The target was a NAC domain-containing protein from Brassicaceae.

Target sequence: MMKSRRDQSIEDAIVANYLKMMIDNVIVWPRHFLRSQDVYCKNPWTLFVTRDPMVLQAGGYFFVNRSVNSGKTDGCEYGCWRIIGRDKVIKSVTTGKILGLKKVYKFCKTEEPRSFIKFVEMEKRRARDKRIWAMEEYRFASAWKQDYVICKIRLLDPQPFEYMLSHHIRGYYK

Starting minibinder sequence: SLSKKQLEELSDLQFFALQILDKRERGEGDDDDEDAFSSALASFMADVAASSGSSVSSTSFSLEDLFRFADSIQ

Co-folded model of the target and the binder:
């Protein structure tokens, strides 16, 4: 089933408050979140220990420090994360206070293979798996002082992905 | 202000809420899980109220109540 607009607004607000709590309480590590060094420059399937479709569809939450000193310049071997749509302002359901910003990314294969071998490997994978790696990135607007974000990463079928994106585009101002 | 233990309980409740919402999205919602969440939140709210010398005005709580509480302490 698809998530209602109300449920999505509640989820966004909970994640934003969760992030605030984690930032304000630096010694509290959420035991359910995966530790992250960098989710942006890694192939997303390497972030999970299992290939179980049910686990990947549920996905996981990552607490990410986007420090400028990460040193990760290698990029993704098979593609990159591309921002889709506009940033959504996350507001409190009860007060209208701005809690943060949300971005949606899609993992896109941007490499155009010139090698026949790489092309064949890529096409075999594409033919077997039409699912889309999606990322929902949550951050506070206090940009330069706080480099911490929460990333929800999961593997979605095309229809659920398009539904998620439609809610993102239809946010508070739609 | 919340104790460290209370903050950890709030963190666990927020994650529980996210799991409930994720299951609803997939059509895998479970009334037993939602009842367990409501009970855990009620217990947490009672603990917070006792620490501040207040009383709880309700014994039934929803995901929206958790959000409202978490928002209020920002």
């Amino acid at each position: 089933m698809m998530k209602s607009r109300r449920d999505q607004s509640i989820e966004d607000a909970i994640v934003a408050n969760y992030l605030k709590m984690m930032i304000d309480n630096v010694i509290v590590w959420p035991r359910h979140f995966l530790r992250s060094q960098d989710v942006y420059c890694k192939n997303p399937w390497t972030l999970f220990v299992t290939r179980d479709p049910m686990v990947l569809q549920a996905g996981g939450y990552f607490f990410v420090n986007r420090s400028v000193n990460s040193g990760k310049t290698d990029g993704c071997e098979y593609g990159c994360w591309r921002i889709i749509g506009r940033d959504k302002v996350i507001k409190s359901v009860t007060t209208g206070k701005i809690l943060g910003l949300k971005k949606v990314y899609k993992f896109c294969k941007t490499e155009e293979p010139r090698s026949f071998i790489k092309f064949v490997e890529m096409e075999k994978r594409r033919a077997r798996d039409k699912r889309i790696w999606a990322m929902e990135e949550y951050r506070f607007a206090s940009a330069w002082k706080q480099d911490y974000v929460i990333c929800k990463i999961r593997l979605l079928d095309p229809q659920p992905f398009e539904y998620m994106l439609s809610h993102h585009i239809r946010g508070y101002y739609k | 202000s919340l104790s460290k233990k209370q903050l950890e309980e709030l963190s666990d409740l927020q994650f529980f809420a996210l799991q409930i919402l994720d299951k609803r999205e997939r059509g895998e919602g479970d009334d037993d899980d939602e009842d367990a969440f409501s009970s855990a939140l009620a217990s947490f709210m009672a603990d917070v109220a006792a620490s501040s010398g207040s009383s709880v005005s309700s014994t039934s709580f929803s995901l929206e109540d958790l959000f409202r509480f978490a928002d209020s302490i920002q």

All structures and outcomes described here were predicted by a model, and none was measured in an experiment.

The first design combined L18Y and E64D. In the starting binder, which served as the initial baseline, Leu18 on helix 1 lay against the target's Glu11, Ile14, Val15, Tyr18 and Tyr61, while Glu64 on helix 3 formed a salt bridge with the target's Arg6. The modelled interface deteriorated sharply, and both mutations were dropped. The binder could no longer be placed reliably, so there were no new contacts to inspect. Tyrosine may have been too bulky for the leucine's site, or aspartate too short to reach the arginine, but the two effects could not be separated.

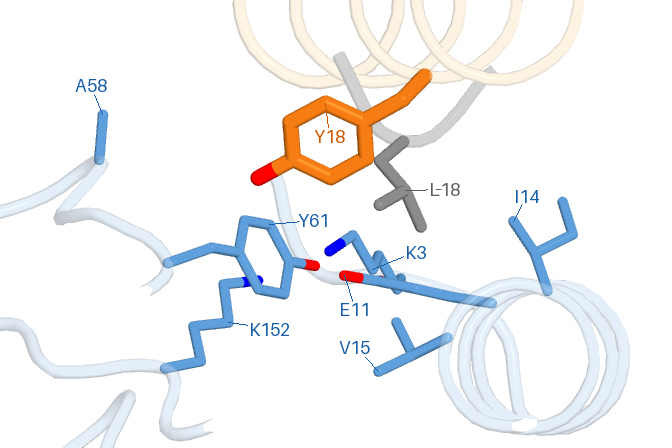
L18Y near the target's Glu11, Ile14, Val15 and Tyr61, with the old side chain in gray, the new one in orange and target residues in blue. Dashes in these pictures mark polar contacts in a single prediction; some don't hold up in repeat predictions, and the text doesn't count them.

The next design paired L21E with L63M. The binder's Leu21, on helix 1, rested against the target's Asp7 and Glu11, and Leu63, on helix 3, had no consistent contact with the target. By the model, this design was far less likely to bind, and the baseline stood. Again no trustworthy binding arrangement emerged. A glutamate beside two acidic target residues would plausibly be repelled, although the methionine could also have disturbed the binder's own packing.

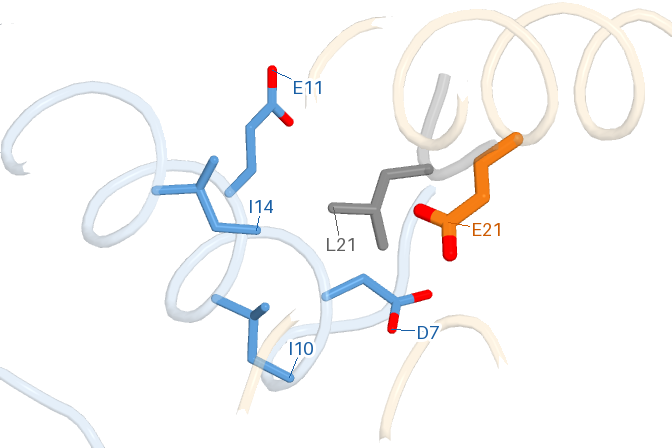
L21E with the target's Asp7, Ile10, Glu11 and Ile14.

L7F and Q14M were made together on helix 1. The binder's Leu7 only grazed the target's Met21, and Gln14 lay against the target's Ile14 and Tyr18. The pair was computed to be favorable and became part of the baseline. Phe7 reached the target's Val26 and Ile27, while Met14 kept the glutamine's partners and added the target's Asn17 and Met21. Elsewhere, the binder's Leu21 met the target's Ile10, and its Asp71 gained a hydrogen bond to the target's Asn17. Both new side chains probably covered more of a largely nonpolar surface, though neither could be credited alone.

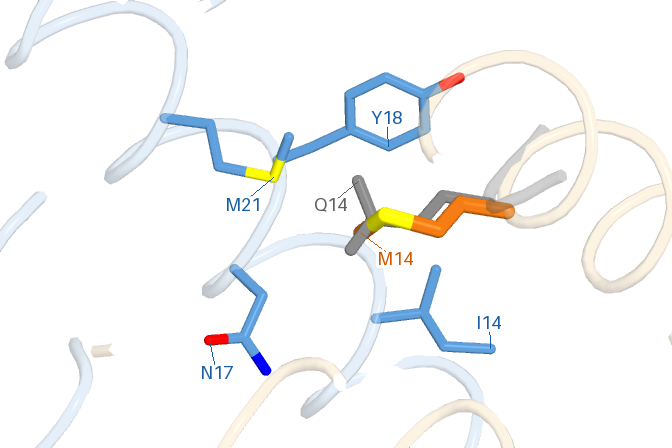
Q14M with the target's Ile14, Asn17, Tyr18 and Met21.

Q74N shortened the binder's C-terminal residue, a glutamine that hydrogen-bonded to the target's Asn17 and leaned on its Lys20. The modelled interface improved, and the mutation was carried forward. Asn74 preserved both interactions and added a hydrogen bond to the backbone of the target's Asn17. With one methylene fewer, the amide seems to have sat at a better distance to engage both the side chain and the main chain.

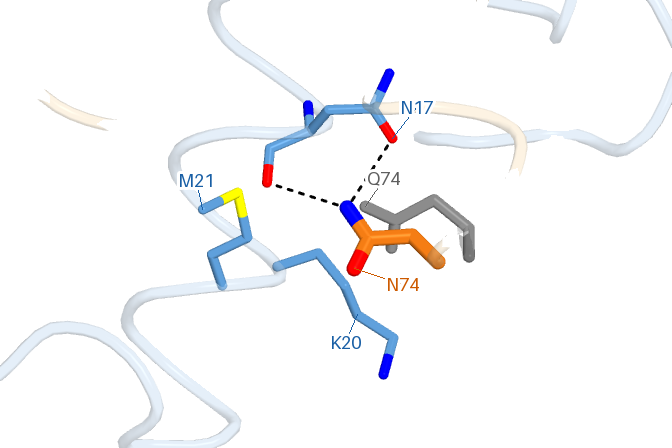
Q74N with the target's Asn17, Lys20 and Met21.

On helix 3, F67Q replaced a phenylalanine that contacted the target's Ile10, Ala13, Ile14 and Val93. The resulting design was more likely to bind, by the model, and took over as the baseline. Gln67 stayed against the target's Ala13 and Ile14 and formed a hydrogen bond with its Ser92, while the binder's Leu21 lost touch with the target's Ile10. A slimmer, flexible side chain may have fitted better where the target's helix meets a partly polar loop. That inference was tentative, since nonpolar contact was also given up.

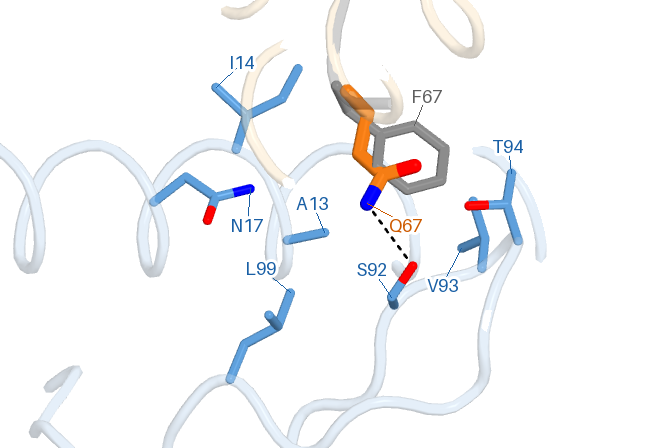
F67Q with the target's Ala13, Ile14, Ser92 and Val93.

A70L enlarged a helix 3 alanine that sat against the target's Asn17. The computed outcome was essentially unchanged, so the alanine was retained. Leu70 touched the same asparagine, and the binder's Leu21 and Leu63 both picked up the target's Ile10. The binder's Gln67, however, traded the target's Ala13, Ile14 and Ser92 for Thr94. The extra bulk appeared to redistribute contacts without a net benefit.

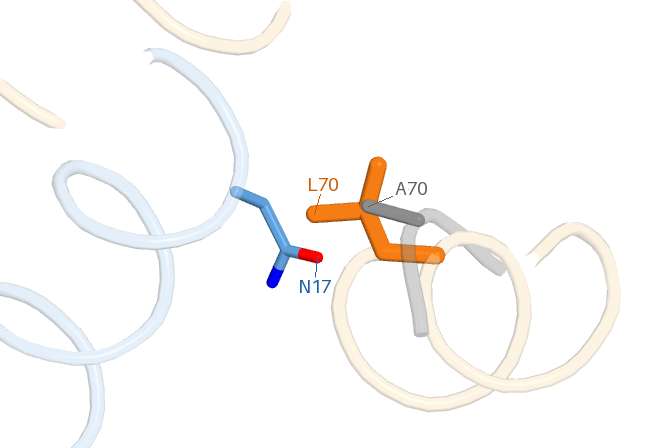
A70L beside the target's Asn17.

R68K exchanged one basic residue for another on helix 3, where the binder's Arg68 lay on the target's Thr94. The modelled interface neither improved nor deteriorated, and the baseline was kept. Lys68 scarcely reached the threonine, and the hydrogen bond from the binder's Gln67 to the target's Ser92 disappeared. Neither interaction seemed to contribute much, which suggested that this bond was not the main reason for the earlier gain from F67Q.

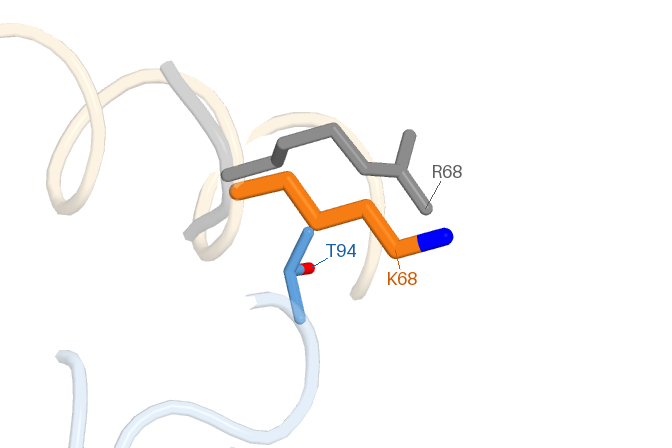
R68K beside the target's Thr94.

A70L was then tried alongside Q19R. The binder's Gln19, on helix 1, had no lasting partner on the target, and Ala70 touched the target's Asn17. By the model, this design was about as likely to bind as the baseline, and neither mutation was adopted. Arg19 also stayed clear of the target, while Leu70 remained on the asparagine. As before, the binder's Leu21 and Leu63 gained the target's Ile10, and Gln67 lost the target's Ala13, Ile14 and Ser92. The binder's Glu64 also settled against the target's Arg6. The resemblance to A70L alone implied that the added arginine did little.

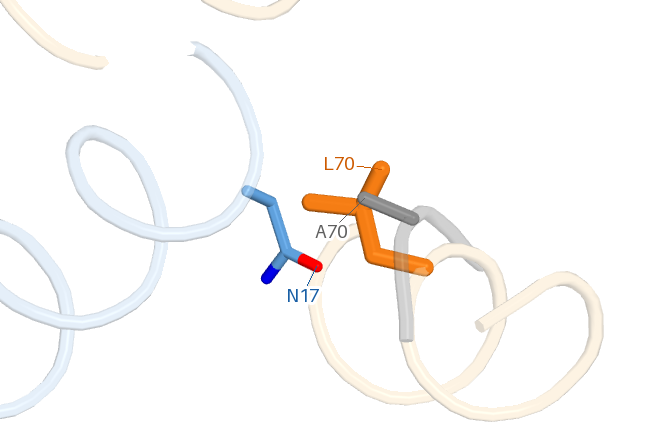
A70L, from the design that also carried Q19R, beside the target's Asn17.

E28S altered the loop after helix 1, where the binder's Glu28 just brushed the target's Met54. It was computed to be neutral and was not kept. Ser28 made no regular contact with the target, and the binder's Gln67 slipped off the target's Ile14. The loop position was probably too peripheral for its charge or length to matter.

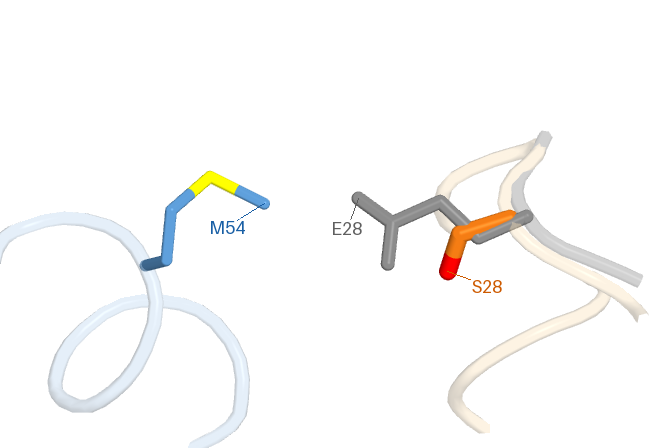
E28S near the target's Met54.

L18N put a small polar side chain in place of the binder leucine that nestled among the target's Glu11, Ile14, Val15, Tyr18 and Tyr61. This mutation was computed to be unfavorable, and the leucine stayed. Asn18 hydrogen-bonded to the target's Tyr61 but lost the leucine's packing. The binder's Ser11 also lost its backbone hydrogen bond with the target's Tyr18, although Asp22 gained a salt bridge to the target's Lys3. The new polar interactions apparently could not make up for leaving a hydrophobic site poorly filled.

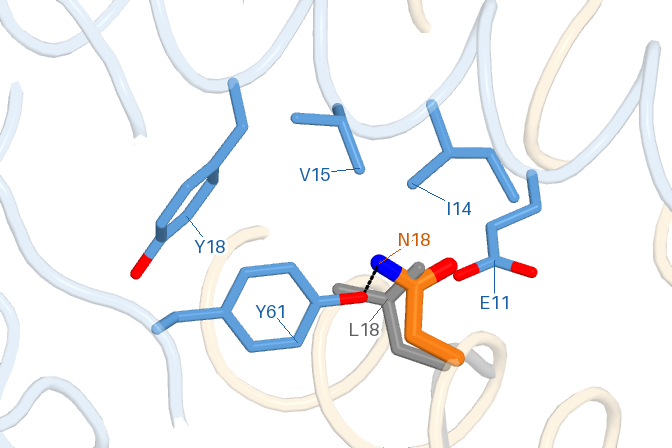
L18N with the target's Glu11, Ile14, Val15, Tyr18 and Tyr61.

D12S removed a helix 1 carboxylate that formed a salt bridge with the target's Arg31 and a hydrogen bond with its His32. Predicted binding held roughly level, leaving the baseline in place. Ser12 maintained neither interaction. On helix 3, the binder's Asp71 came to rest against the target's Ser92, while Gln67 let go of that serine and of the target's Ile14. The aspartate's bonds may have been worth little because water competes well for charged groups at the rim of an interface.

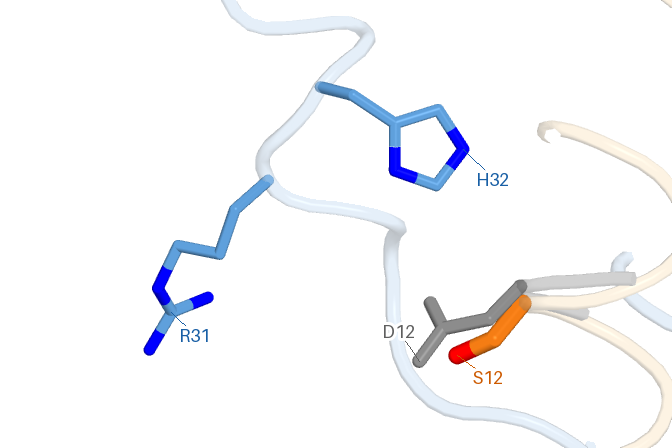
D12S with the target's Arg31 and His32.

E25I targeted another acidic residue on helix 1. The binder's Glu25 lay along the target's Lys3 and formed salt bridges with both Lys3 and Arg154. The modelled interface came out much the same, and the mutation was set aside. Ile25 contacted the target's Lys3, Asp7 and Gln8. The binder's Leu21 regained the target's Ile10, and Ile73 and Asn74 reached the target's Met21 as Phe7 left it. New packing may have offset the lost salt bridges, or those bridges may have mattered little to begin with.

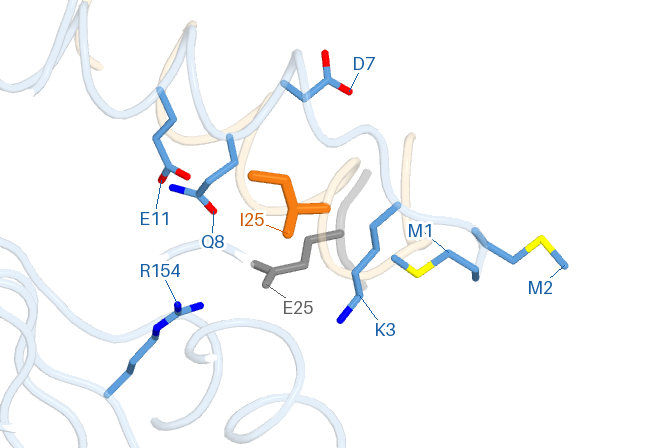
E25I with the target's Lys3, Asp7, Gln8 and Arg154.

A17S added a hydroxyl to a helix 1 alanine that made only glancing contact with the target's Ile14. The model found binding no more or less likely, so the baseline continued. Ser17 was just as marginally in touch with the isoleucine and formed no hydrogen bond to the target. Such a small change at so light a contact presumably had little to act on.

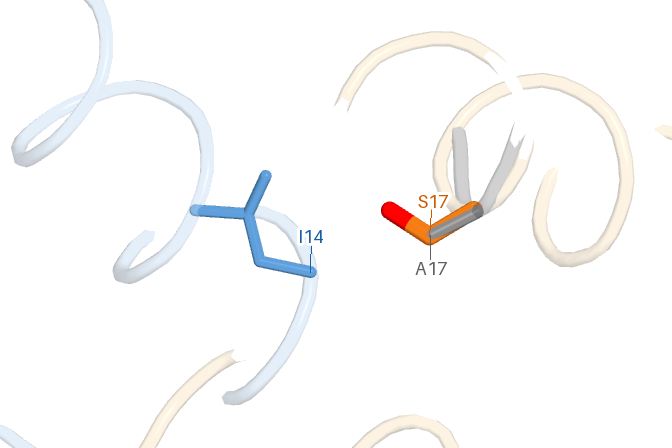
A17S beside the target's Ile14.

E25D kept the charge but shortened the binder glutamate that paired with the target's Lys3 and Arg154. The computed effect was negligible, and the glutamate was retained. Asp25 still lay against the target's Lys3 and held the salt bridge to Arg154, but lost the one to the lysine. Its backbone also hydrogen-bonded to that of the target's Met2. With glutamate, aspartate and isoleucine all faring alike, this position seemed able to meet the target's N-terminal region in several ways.

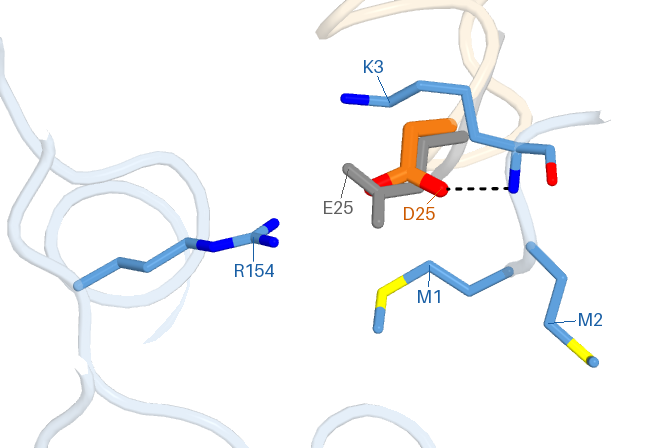
E25D with the target's Met2, Lys3 and Arg154.

F15Y was combined with R68Q. The binder's Phe15, on helix 1, rested on the target's His32 and Phe33, and Arg68, on helix 3, on the target's Thr94. Together the mutations left the modelled interface about where it had been, and neither was carried forward. Tyr15 and Gln68 each kept the partners of the residue they replaced. An aromatic ring probably served at position 15 with or without a hydroxyl, and the contact with a neutral threonine did not appear to need a positive charge.

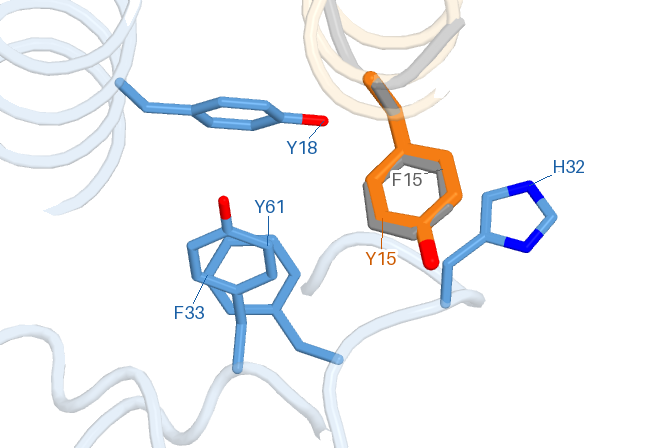
F15Y with the target's Tyr18, His32, Phe33 and Tyr61.

The best design overall was the baseline established by F67Q, carrying L7F, Q14M, F67Q and Q74N. By the model, it was far more likely to bind than the starting binder, and its interface was predicted with confidence.

Final minibinder sequence: SLSKKQFEELSDLMFFALQILDKRERGEGDDDDEDAFSSALASFMADVAASSGSSVSSTSFSLEDLQRFADSIN

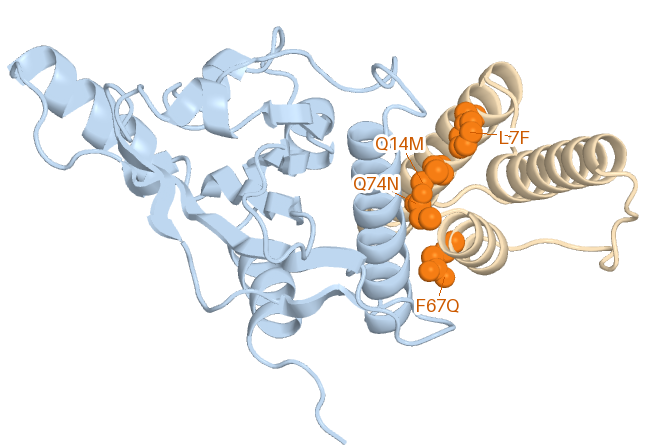
The final complex, with the target in pale blue, the binder in pale orange and the side chains that differ from the start as orange spheres.

Against this target, the predictions favored hydrophobic side chains along binder helix 1, covering the target's Ile14, Val15, Tyr18 and Met21 and extending to Val26 and Ile27. Leucine was preferred at binder position 18, and Phe7 and Met14 were favorable as a pair. The binder's Ser11, hydrogen-bonded to the target's Tyr18, and an aromatic residue at position 15 completed this face, though neither was tested for removal. Toward the binder's C terminus, the predictions favored polar amides: glutamine over phenylalanine at position 67, and asparagine over glutamine at position 74, next to the target's Asn17.

Binder positions 12, 17, 19, 25, 28, 68 and 70 tolerated the substitutions tried, even where salt bridges were lost, but offered no computed gain. The clearest change to avoid was a small polar residue at position 18. Tyrosine there and an acid at position 21, facing the target's Asp7 and Glu11, also looked risky, although their large predicted losses were shared with E64D and L63M, respectively.